# Fitting a minibinder to phosphoribosylglycinamide formyltransferase

The starting design is a 90-residue minibinder that lays its first and fourth helices against phosphoribosylglycinamide formyltransferase from Actinomycetes, or possibly one domain of it. All structures and binding outcomes here are computed predictions, with no experimental measurements behind them.

Target sequence: MTTWEDVVRLASELPEVEASTWYRTPALKVAGKGFARLRTEAEGGLVVLCGHDEKAALLDSGDAAFFTTPHYDGHGMVIVDLDRVDVDQLRELLEEAWRLRAPRRLLT

Starting design: GVTVQEYTADEINDLVNDLAVYLEQHGISLRETREIVEAFLAEHRGRTFANSEEMGRAIAEQFGFPKEMARMSGELLFRILEDIEAAARQ

Computed backbone of the complex, before any changes:
């Protein structure tokens, strides 16, 4: 089972990541911009930014760790079930989300 | 639906940063995005929007955005405000 503390630990390997709040729940930011957000306990899961093609591939993969809702269907983000997700895959997803928001100077 | 409320400075900053990601593609600066967000929230405070399409139309009316730009801005803003409402209810 992956906890929020585990998510923060994984993401801390990336440049300039900070644990913060984004729309009233715990979140990860790079240079003040959010790229992953823990949903409320009632909602469940971690929202992670991803490209639309990657989102479709994850949802089509048959891996129950990845899902969406009507609220997110048109947006470049996928919801991750932290109780099901493979930790190495989560690390990769967090890095890709970070890359979508990281300032250009960090992407060299 | 979503009702436009009072938001904290941090929530407004996050909203501006998120919306700016899209609006910069249309030549709108971060400063201009903040002005747009603050003006929209002030104009519509207390108003309930049934869906993102209604919000997009209000954006188009107030700022004269092209149709697709208003639609996308409405989708982004509506989703964000819904997320804030959901978090406030817990």
């Amino acid at each position: 089972m992956t906890t929020w503390e585990d998510v923060v630990r994984l993401a801390s390997e990336l440049p300039e990541v900070e644990a913060s709040t984004w729309y009233r729940t715990p979140a990860l930011k790079v240079a003040g911009k959010g790229f992953a957000r823990l949903r409320t306990e009632a909602e469940g899961g971690l929202v992670v930014l991803c490209g639309h093609d990657e989102k479709a591939a994850l949802l089509d993969s048959g891996d129950a760790a990845f899902f969406t809702t009507p609220h997110y269907d048109g947006h470049g983000m996928v919801i991750v079930d932290l109780d099901r997700v493979d930790v190495d895959q989560l690390r990769e997803l967090l890095e890709e989300a970070w890359r979508l928001r990281a300032p250009r100077r960090l992407l060299t | 639906g979503v009702t436009v409320q009072e938001y904290t400075a941090d929530e407004i900053n996050d909203l501006v940063n998120d919306l700016a990601v899209y609006l910069e593609q249309h030549g709108i600066s971060l400063r201009e995005t903040r002005e747009i967000v603050e003006a929209f929230l002030a104009e519509h405070r207390g108003r309930t929007f049934a869906n993102s399409e209604e919000m997009g139309r209000a954006i188009a009316e107030q700022f004269g955005f092209p149709k697709e730009m208003a639609r996308m801005s409405g989708e982004l803003l509506f989703r964000i405000l819904e997320d804030i409402e959901a978090a406030a209810r817990q």

On binder helix 1, E11, D14 and D18 line the target stretch W22, Y23 and R24, while V21 rests against target R101. On binder helix 4, R79, E82 and D83 gather around target H71, and I80 and I84 touch target Y23. Each variant is made from, and compared with, the best design so far, called the incumbent.

## 1. L15->W, D18->Y and E82->N

What do two aromatic swaps on helix 1, L15->W and D18->Y, do alongside E82->N on helix 4?

Result: Predicted binding is much weaker, and no reliable pose emerges. In the incumbent, binder D18 hydrogen-bonds to target W22 and Y23, binder E82 hydrogen-bonds to target H71, and binder L15 grazes target Y23. Disrupted bonds or added bulk could be responsible, but no single swap can be blamed.

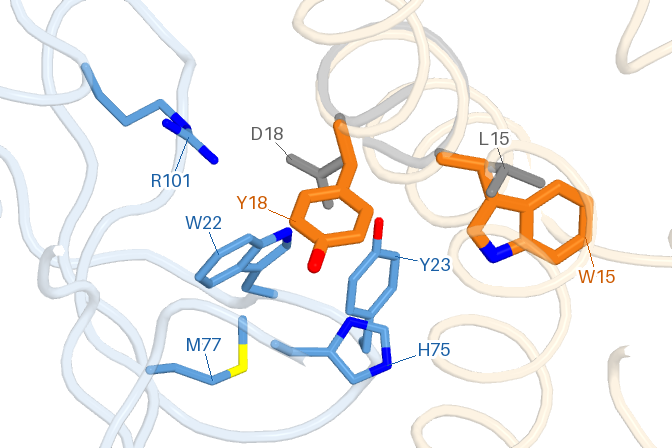
D18->Y and L15->W overlaid on the incumbent's pose, with old side chains gray, new ones orange, and target W22, Y23, H75, M77 and R101 blue. Throughout, dashed lines are the polar contacts of just the one model drawn; the text goes by what most predictions agree on, which may be fewer bonds.

## 2. E75->K

Does reversing a charge on helix 4 with E75->K matter?

Result: The swap is predicted to be neutral and is not kept. The glutamate only brushes target H75, whereas the lysine lies against target G74 and H75. Extra contact need not make a better design.

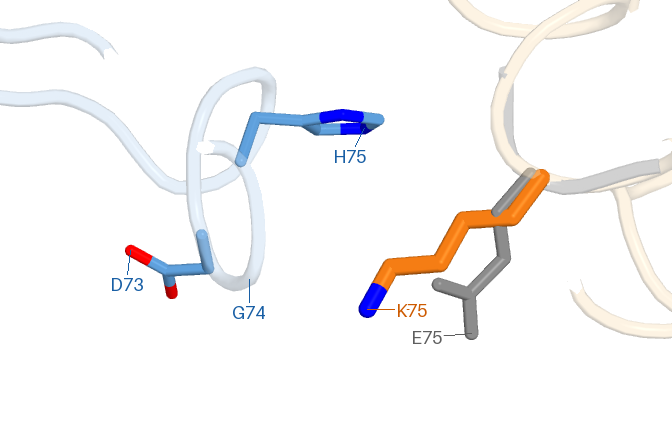
E75->K beside target D73, G74 and H75.

## 3. R79->A

What follows when R79->A trims a helix 4 arginine to a methyl group?

Result: This is predicted to be strongly deleterious. Binder R79 nestles against target H71, Y72, H75 and M77 and hydrogen-bonds to that H75. With alanine, the binder cannot be placed with confidence, probably because so short a side chain cannot span this patch.

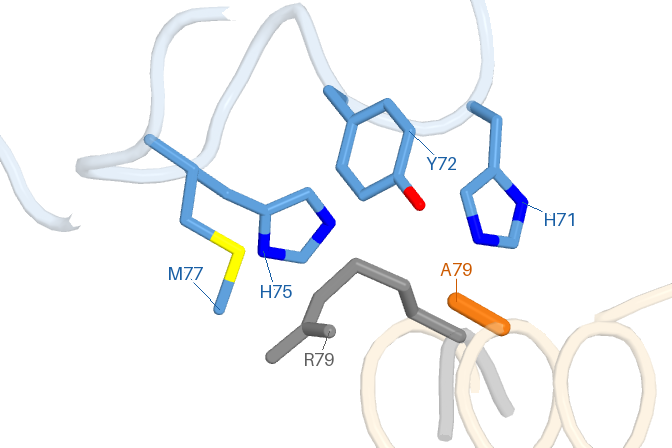
R79->A with target H71, Y72, H75 and M77.

## 4. E11->D

How does the design respond to E11->D, which shortens a helix 1 acid by one carbon?

Result: Predicted binding is much stronger, and this variant becomes the incumbent. Both acids touch target R24 and form a salt bridge with it. Elsewhere, binder D14 gains a hydrogen bond to the backbone of target Y23, while binder D83 loses its salt bridge to target R37 and binder A87 eases away from target R24. The shorter acid may settle helix 1 closer to the target loop, though these mixed changes hardly explain the size of the gain.

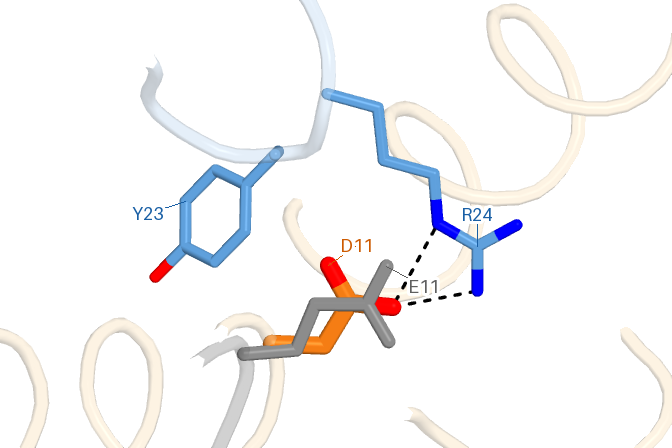
E11->D beside target Y23 and R24.

## 5. I80->L

Is one isomer as good as another when I80->L moves a branch point on helix 4?

Result: The swap is predicted to be deleterious, so isoleucine stays. Either residue contacts target Y23. Binder L15 and D83 gain contact with that tyrosine, as does binder I84 with target R24. However, binder D11 no longer sits snugly against that arginine, and binder D83 loses its hydrogen bond to target Y72. The contacts leave the cause unclear.

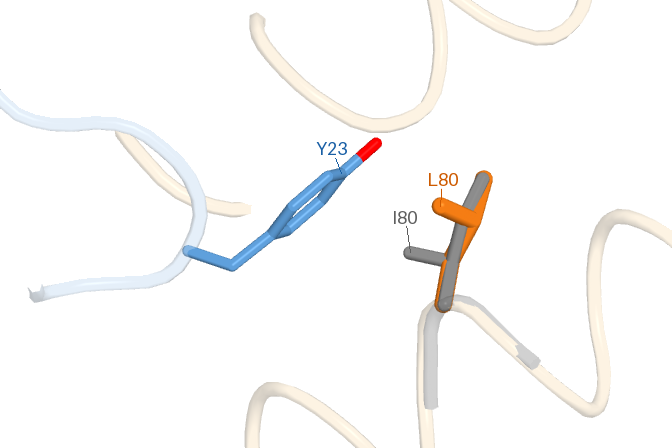
I80->L next to target Y23.

## 6. L76->P, E82->L and A88->R

How does helix 4 take L76->P, E82->L and A88->R together?

Result: Predicted binding is far weaker, with no dependable pose. Binder L76 and A88 previously just skim target H75 and R24, respectively, while binder E82 hydrogen-bonds to target H71. Leucine cannot make that bond, proline tends to break helices, and the new arginine may repel target R24. Any of these could contribute.

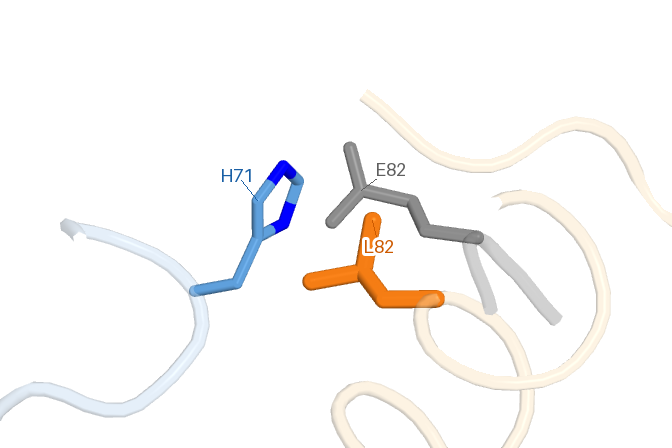
E82->L next to target H71.

## 7. D11->Y

Can an aromatic ring stand in for the helix 1 acid, as in D11->Y?

Result: The change is predicted to be highly deleterious. Binder D11 forms a salt bridge with target R24, which uncharged tyrosine cannot reproduce. That loss is a plausible cause, although the variant's placement is too uncertain to show new contacts.

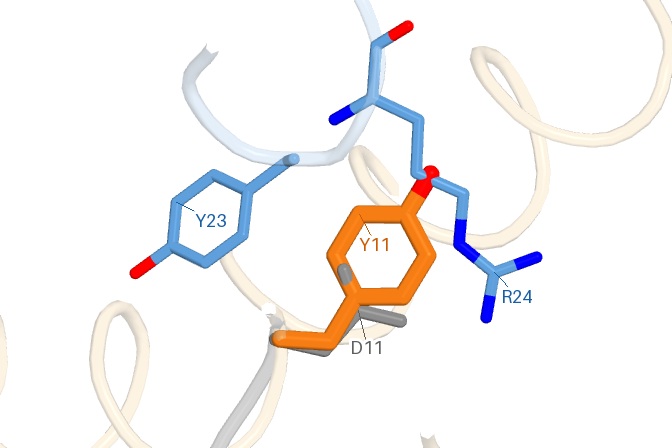
D11->Y overlaid on the incumbent's pose, with target Y23 and R24.

## 8. L15->I

What does L15->I do on helix 1, at the fringe of the interface?

Result: It is predicted to be beneficial, and I15 joins D11 in the incumbent. Leucine and isoleucine both merely graze target Y23, so the contacts do not explain the gain. Isoleucine's branch near the backbone may subtly alter the binder's own packing.

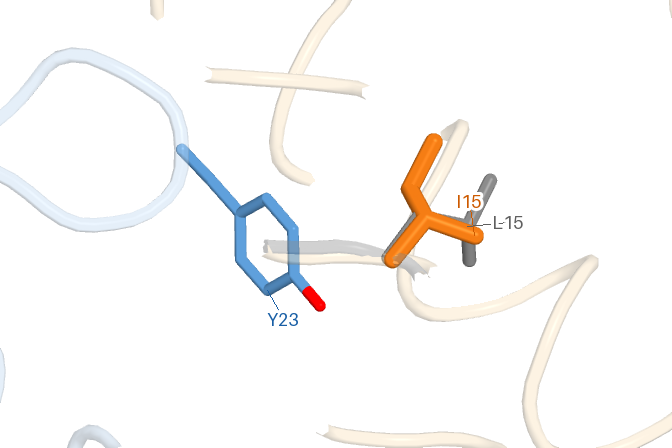
L15->I beside target Y23.

## 9. R79->S

Can a small polar residue serve on helix 4, through R79->S?

Result: Predicted binding is much weaker. Serine makes a hydrogen bond to target H71 but gives up the arginine's packing against target H71, Y72, H75 and M77. Taken with the alanine variant, this suggests that the position needs reach and broad contact, which a hydrogen bond alone does not replace.

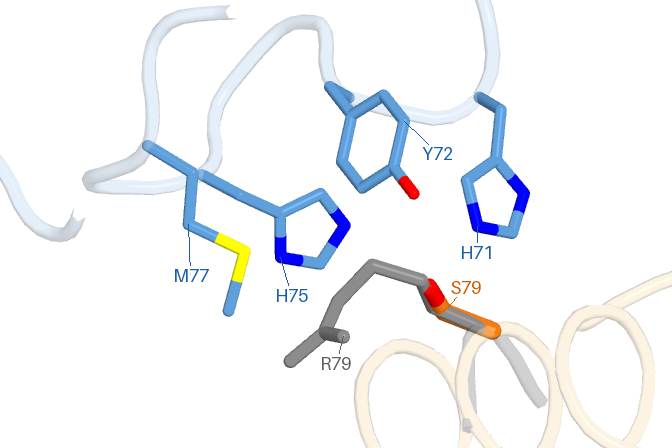
R79->S with target H71, Y72, H75 and M77.

## 10. I80->M

What happens when I80->M puts a flexible, unbranched side chain on helix 4?

Result: Predicted binding is essentially unchanged, and the incumbent stays. Methionine leans on target Y23 as isoleucine does. Binder D83 gains packing against that ring while binder D18 loses it, perhaps an even trade.

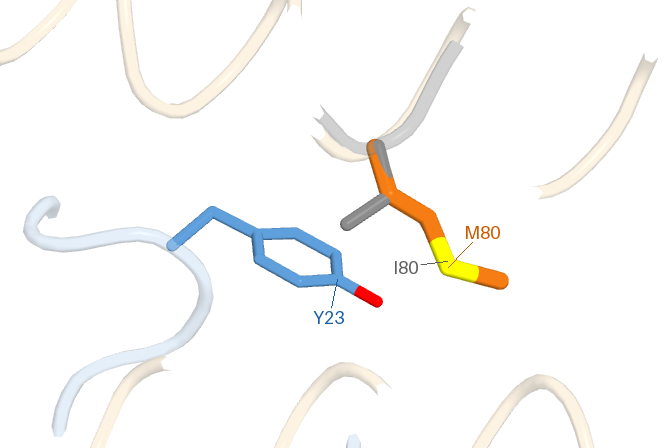
I80->M next to target Y23.

## 11. I15->Y

How does I15->Y fare, placing a helix 1 tyrosine near one of the target's own?

Result: The swap is predicted to be strongly deleterious. Binder I15 has only glancing contact with target Y23, yet replacing it leaves no trustworthy pose. A large ring may not fit here, an inference consistent with the tryptophan in variant 1, although other swaps accompany that one.

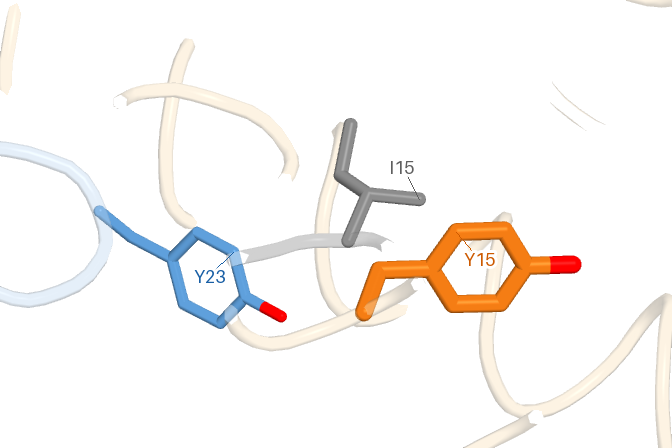
I15->Y overlaid on the incumbent's pose, with target Y23.

## 12. D11->K

What if D11->K turns this helix 1 position from negative to positive?

Result: Binding is predicted to be far weaker, and the model finds no convincing placement. Where aspartate pairs with target R24, lysine would bring two positive charges together, probably replacing attraction with repulsion.

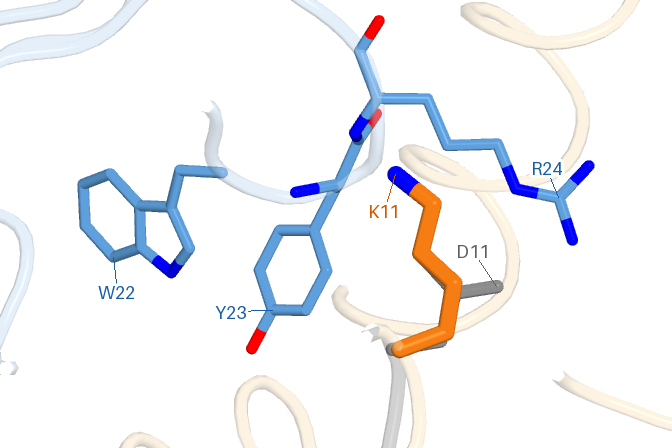
D11->K overlaid on the incumbent's pose, with target W22, Y23 and R24.

## 13. A87->Q

What does a longer, polar side chain bring to the end of helix 4 in A87->Q?

Result: Predicted binding is much weaker. Alanine lightly touches target Y23, R24, T25, R37 and T40, and glutamine stays near only the first three. Hydrogen bonds vanish between binder D18 and target W22, and between binder Q90 and the backbone of target E41. Meanwhile, binder N17 meets target K33 and binder L76 meets target H75. Such scattered changes suggest that the larger residue shifts the whole binder.

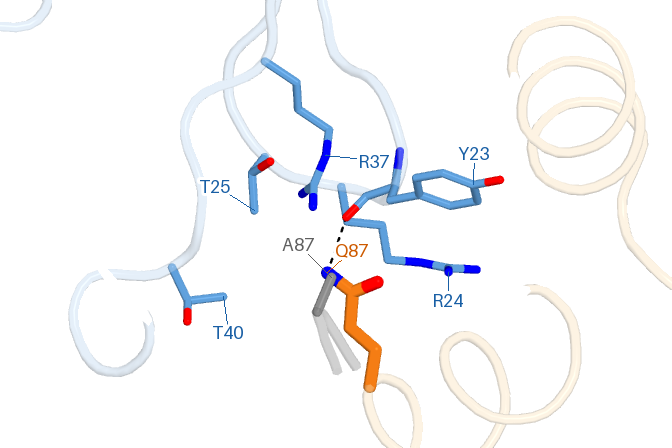
A87->Q among target Y23, R24, T25, R37 and T40.

## 14. A88->Y

One position along, what is the effect of adding a ring with A88->Y?

Result: It is predicted to be highly deleterious. Alanine scarcely reaches target R24, whereas tyrosine lies against it and forms a hydrogen bond. These contacts look favorable and do not account for the outcome.

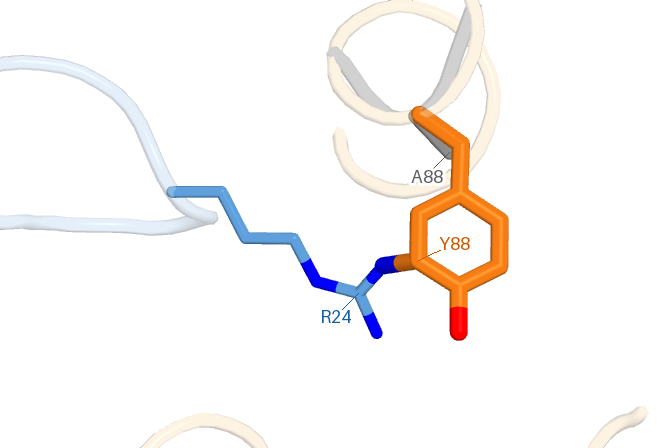
A88->Y beside target R24.

## 15. I80->L

How does I80->L behave now that the binder carries I15?

Result: This time predicted binding is far weaker. Leucine again preserves the contact with target Y23. Binder D83 gains contact with that ring but loses its hydrogen bond to target Y72, and binder A87 settles against target R24. Leucine's shape seems unsuited to the site in both backgrounds, though the contacts do not establish why.

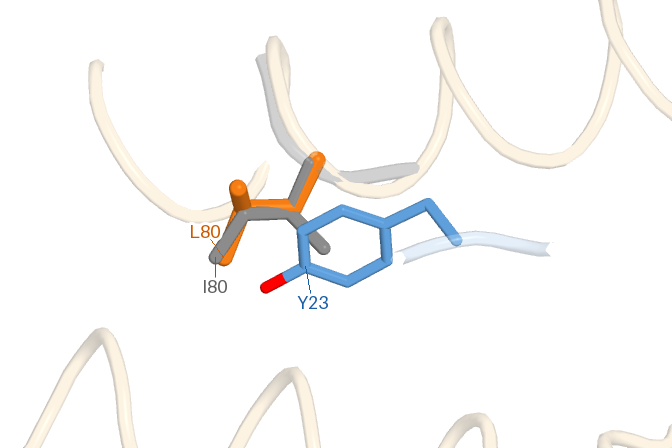
I80->L with target Y23.

## 16. D11->S

Can serine, small and polar like aspartate, take its place on helix 1 in D11->S?

Result: The swap is predicted to be strongly deleterious, and the pose becomes uncertain. Serine cannot maintain the salt bridge to target R24. Because it adds neither bulk nor positive charge, the missing negative charge is the simplest explanation shared with the tyrosine and lysine variants.

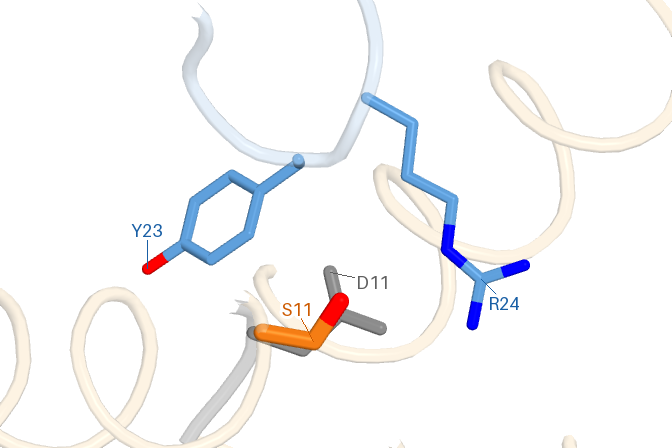
D11->S overlaid on the incumbent's pose, with target Y23 and R24.

## 17. V21->E, E75->K and I80->F

What comes of combining V21->E on helix 1 with E75->K and I80->F on helix 4?

Result: The combination is predicted to be beneficial, and all three swaps enter the incumbent. Binder position 21 trades contact with target R101 for packing and a salt bridge with target K33. Binder K75 lies against target G74 and H75, where glutamate hardly reaches, and binder F80 retains contact with target Y23. Binder D83 gains packing against that tyrosine but loses it with target H71, along with its hydrogen bond to target Y72. Binder A87 closes on target R24.

The new salt bridge is an appealing explanation, since E75->K alone is predicted to be neutral in the starting design. Still, neither V21->E nor I80->F is tested alone, so the credit belongs to the set.

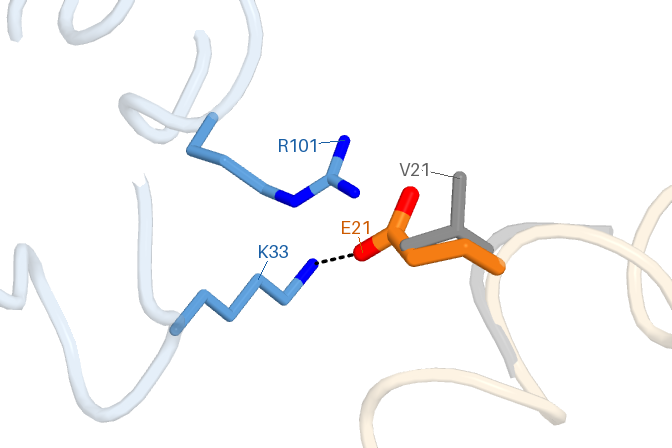
V21->E with target K33 and R101.

## What this target wants from a binder

The best design is variant 17, carrying E11->D, L15->I, V21->E, E75->K and I80->F. Its predicted binding is much stronger than the starting design's, and its interface is modelled with confidence.

Final design: GVTVQEYTADDINDIVNDLAEYLEQHGISLRETREIVEAFLAEHRGRTFANSEEMGRAIAEQFGFPKEMARMSGKLLFRFLEDIEAAARQ

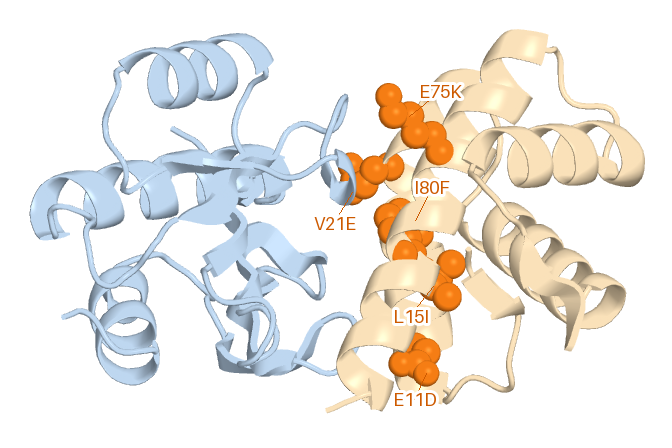
The whole final complex, with the target pale blue, the binder pale orange and side chains that differ from the start as orange spheres.

On binder helix 1, the predictions favor acids facing the target's positive residues. The clearest case is position 11, opposite target R24, where aspartate is preferred to glutamate. Binder D14 pairs with target K29, binder E21 pairs with target K33, and binder D18 hydrogen-bonds to target W22 and Y23, although none of these positions is varied alone. Binder position 15 does best with isoleucine.

On binder helix 4, they favor a long arginine at 79, spanning target H71, Y72, H75 and M77. Position 80 suits a hydrophobic partner for target Y23: isoleucine, methionine or, in the winning combination, phenylalanine. Binder E82 and D83 supply hydrogen bonds to target H71, and D83 also pairs with target R37.

In the binder, the predictions argue against losing the negative charge at 11, placing a large ring at 15, using a small residue at 79, choosing leucine at 80, or enlarging the alanines at 87 and 88 to glutamine and tyrosine, respectively.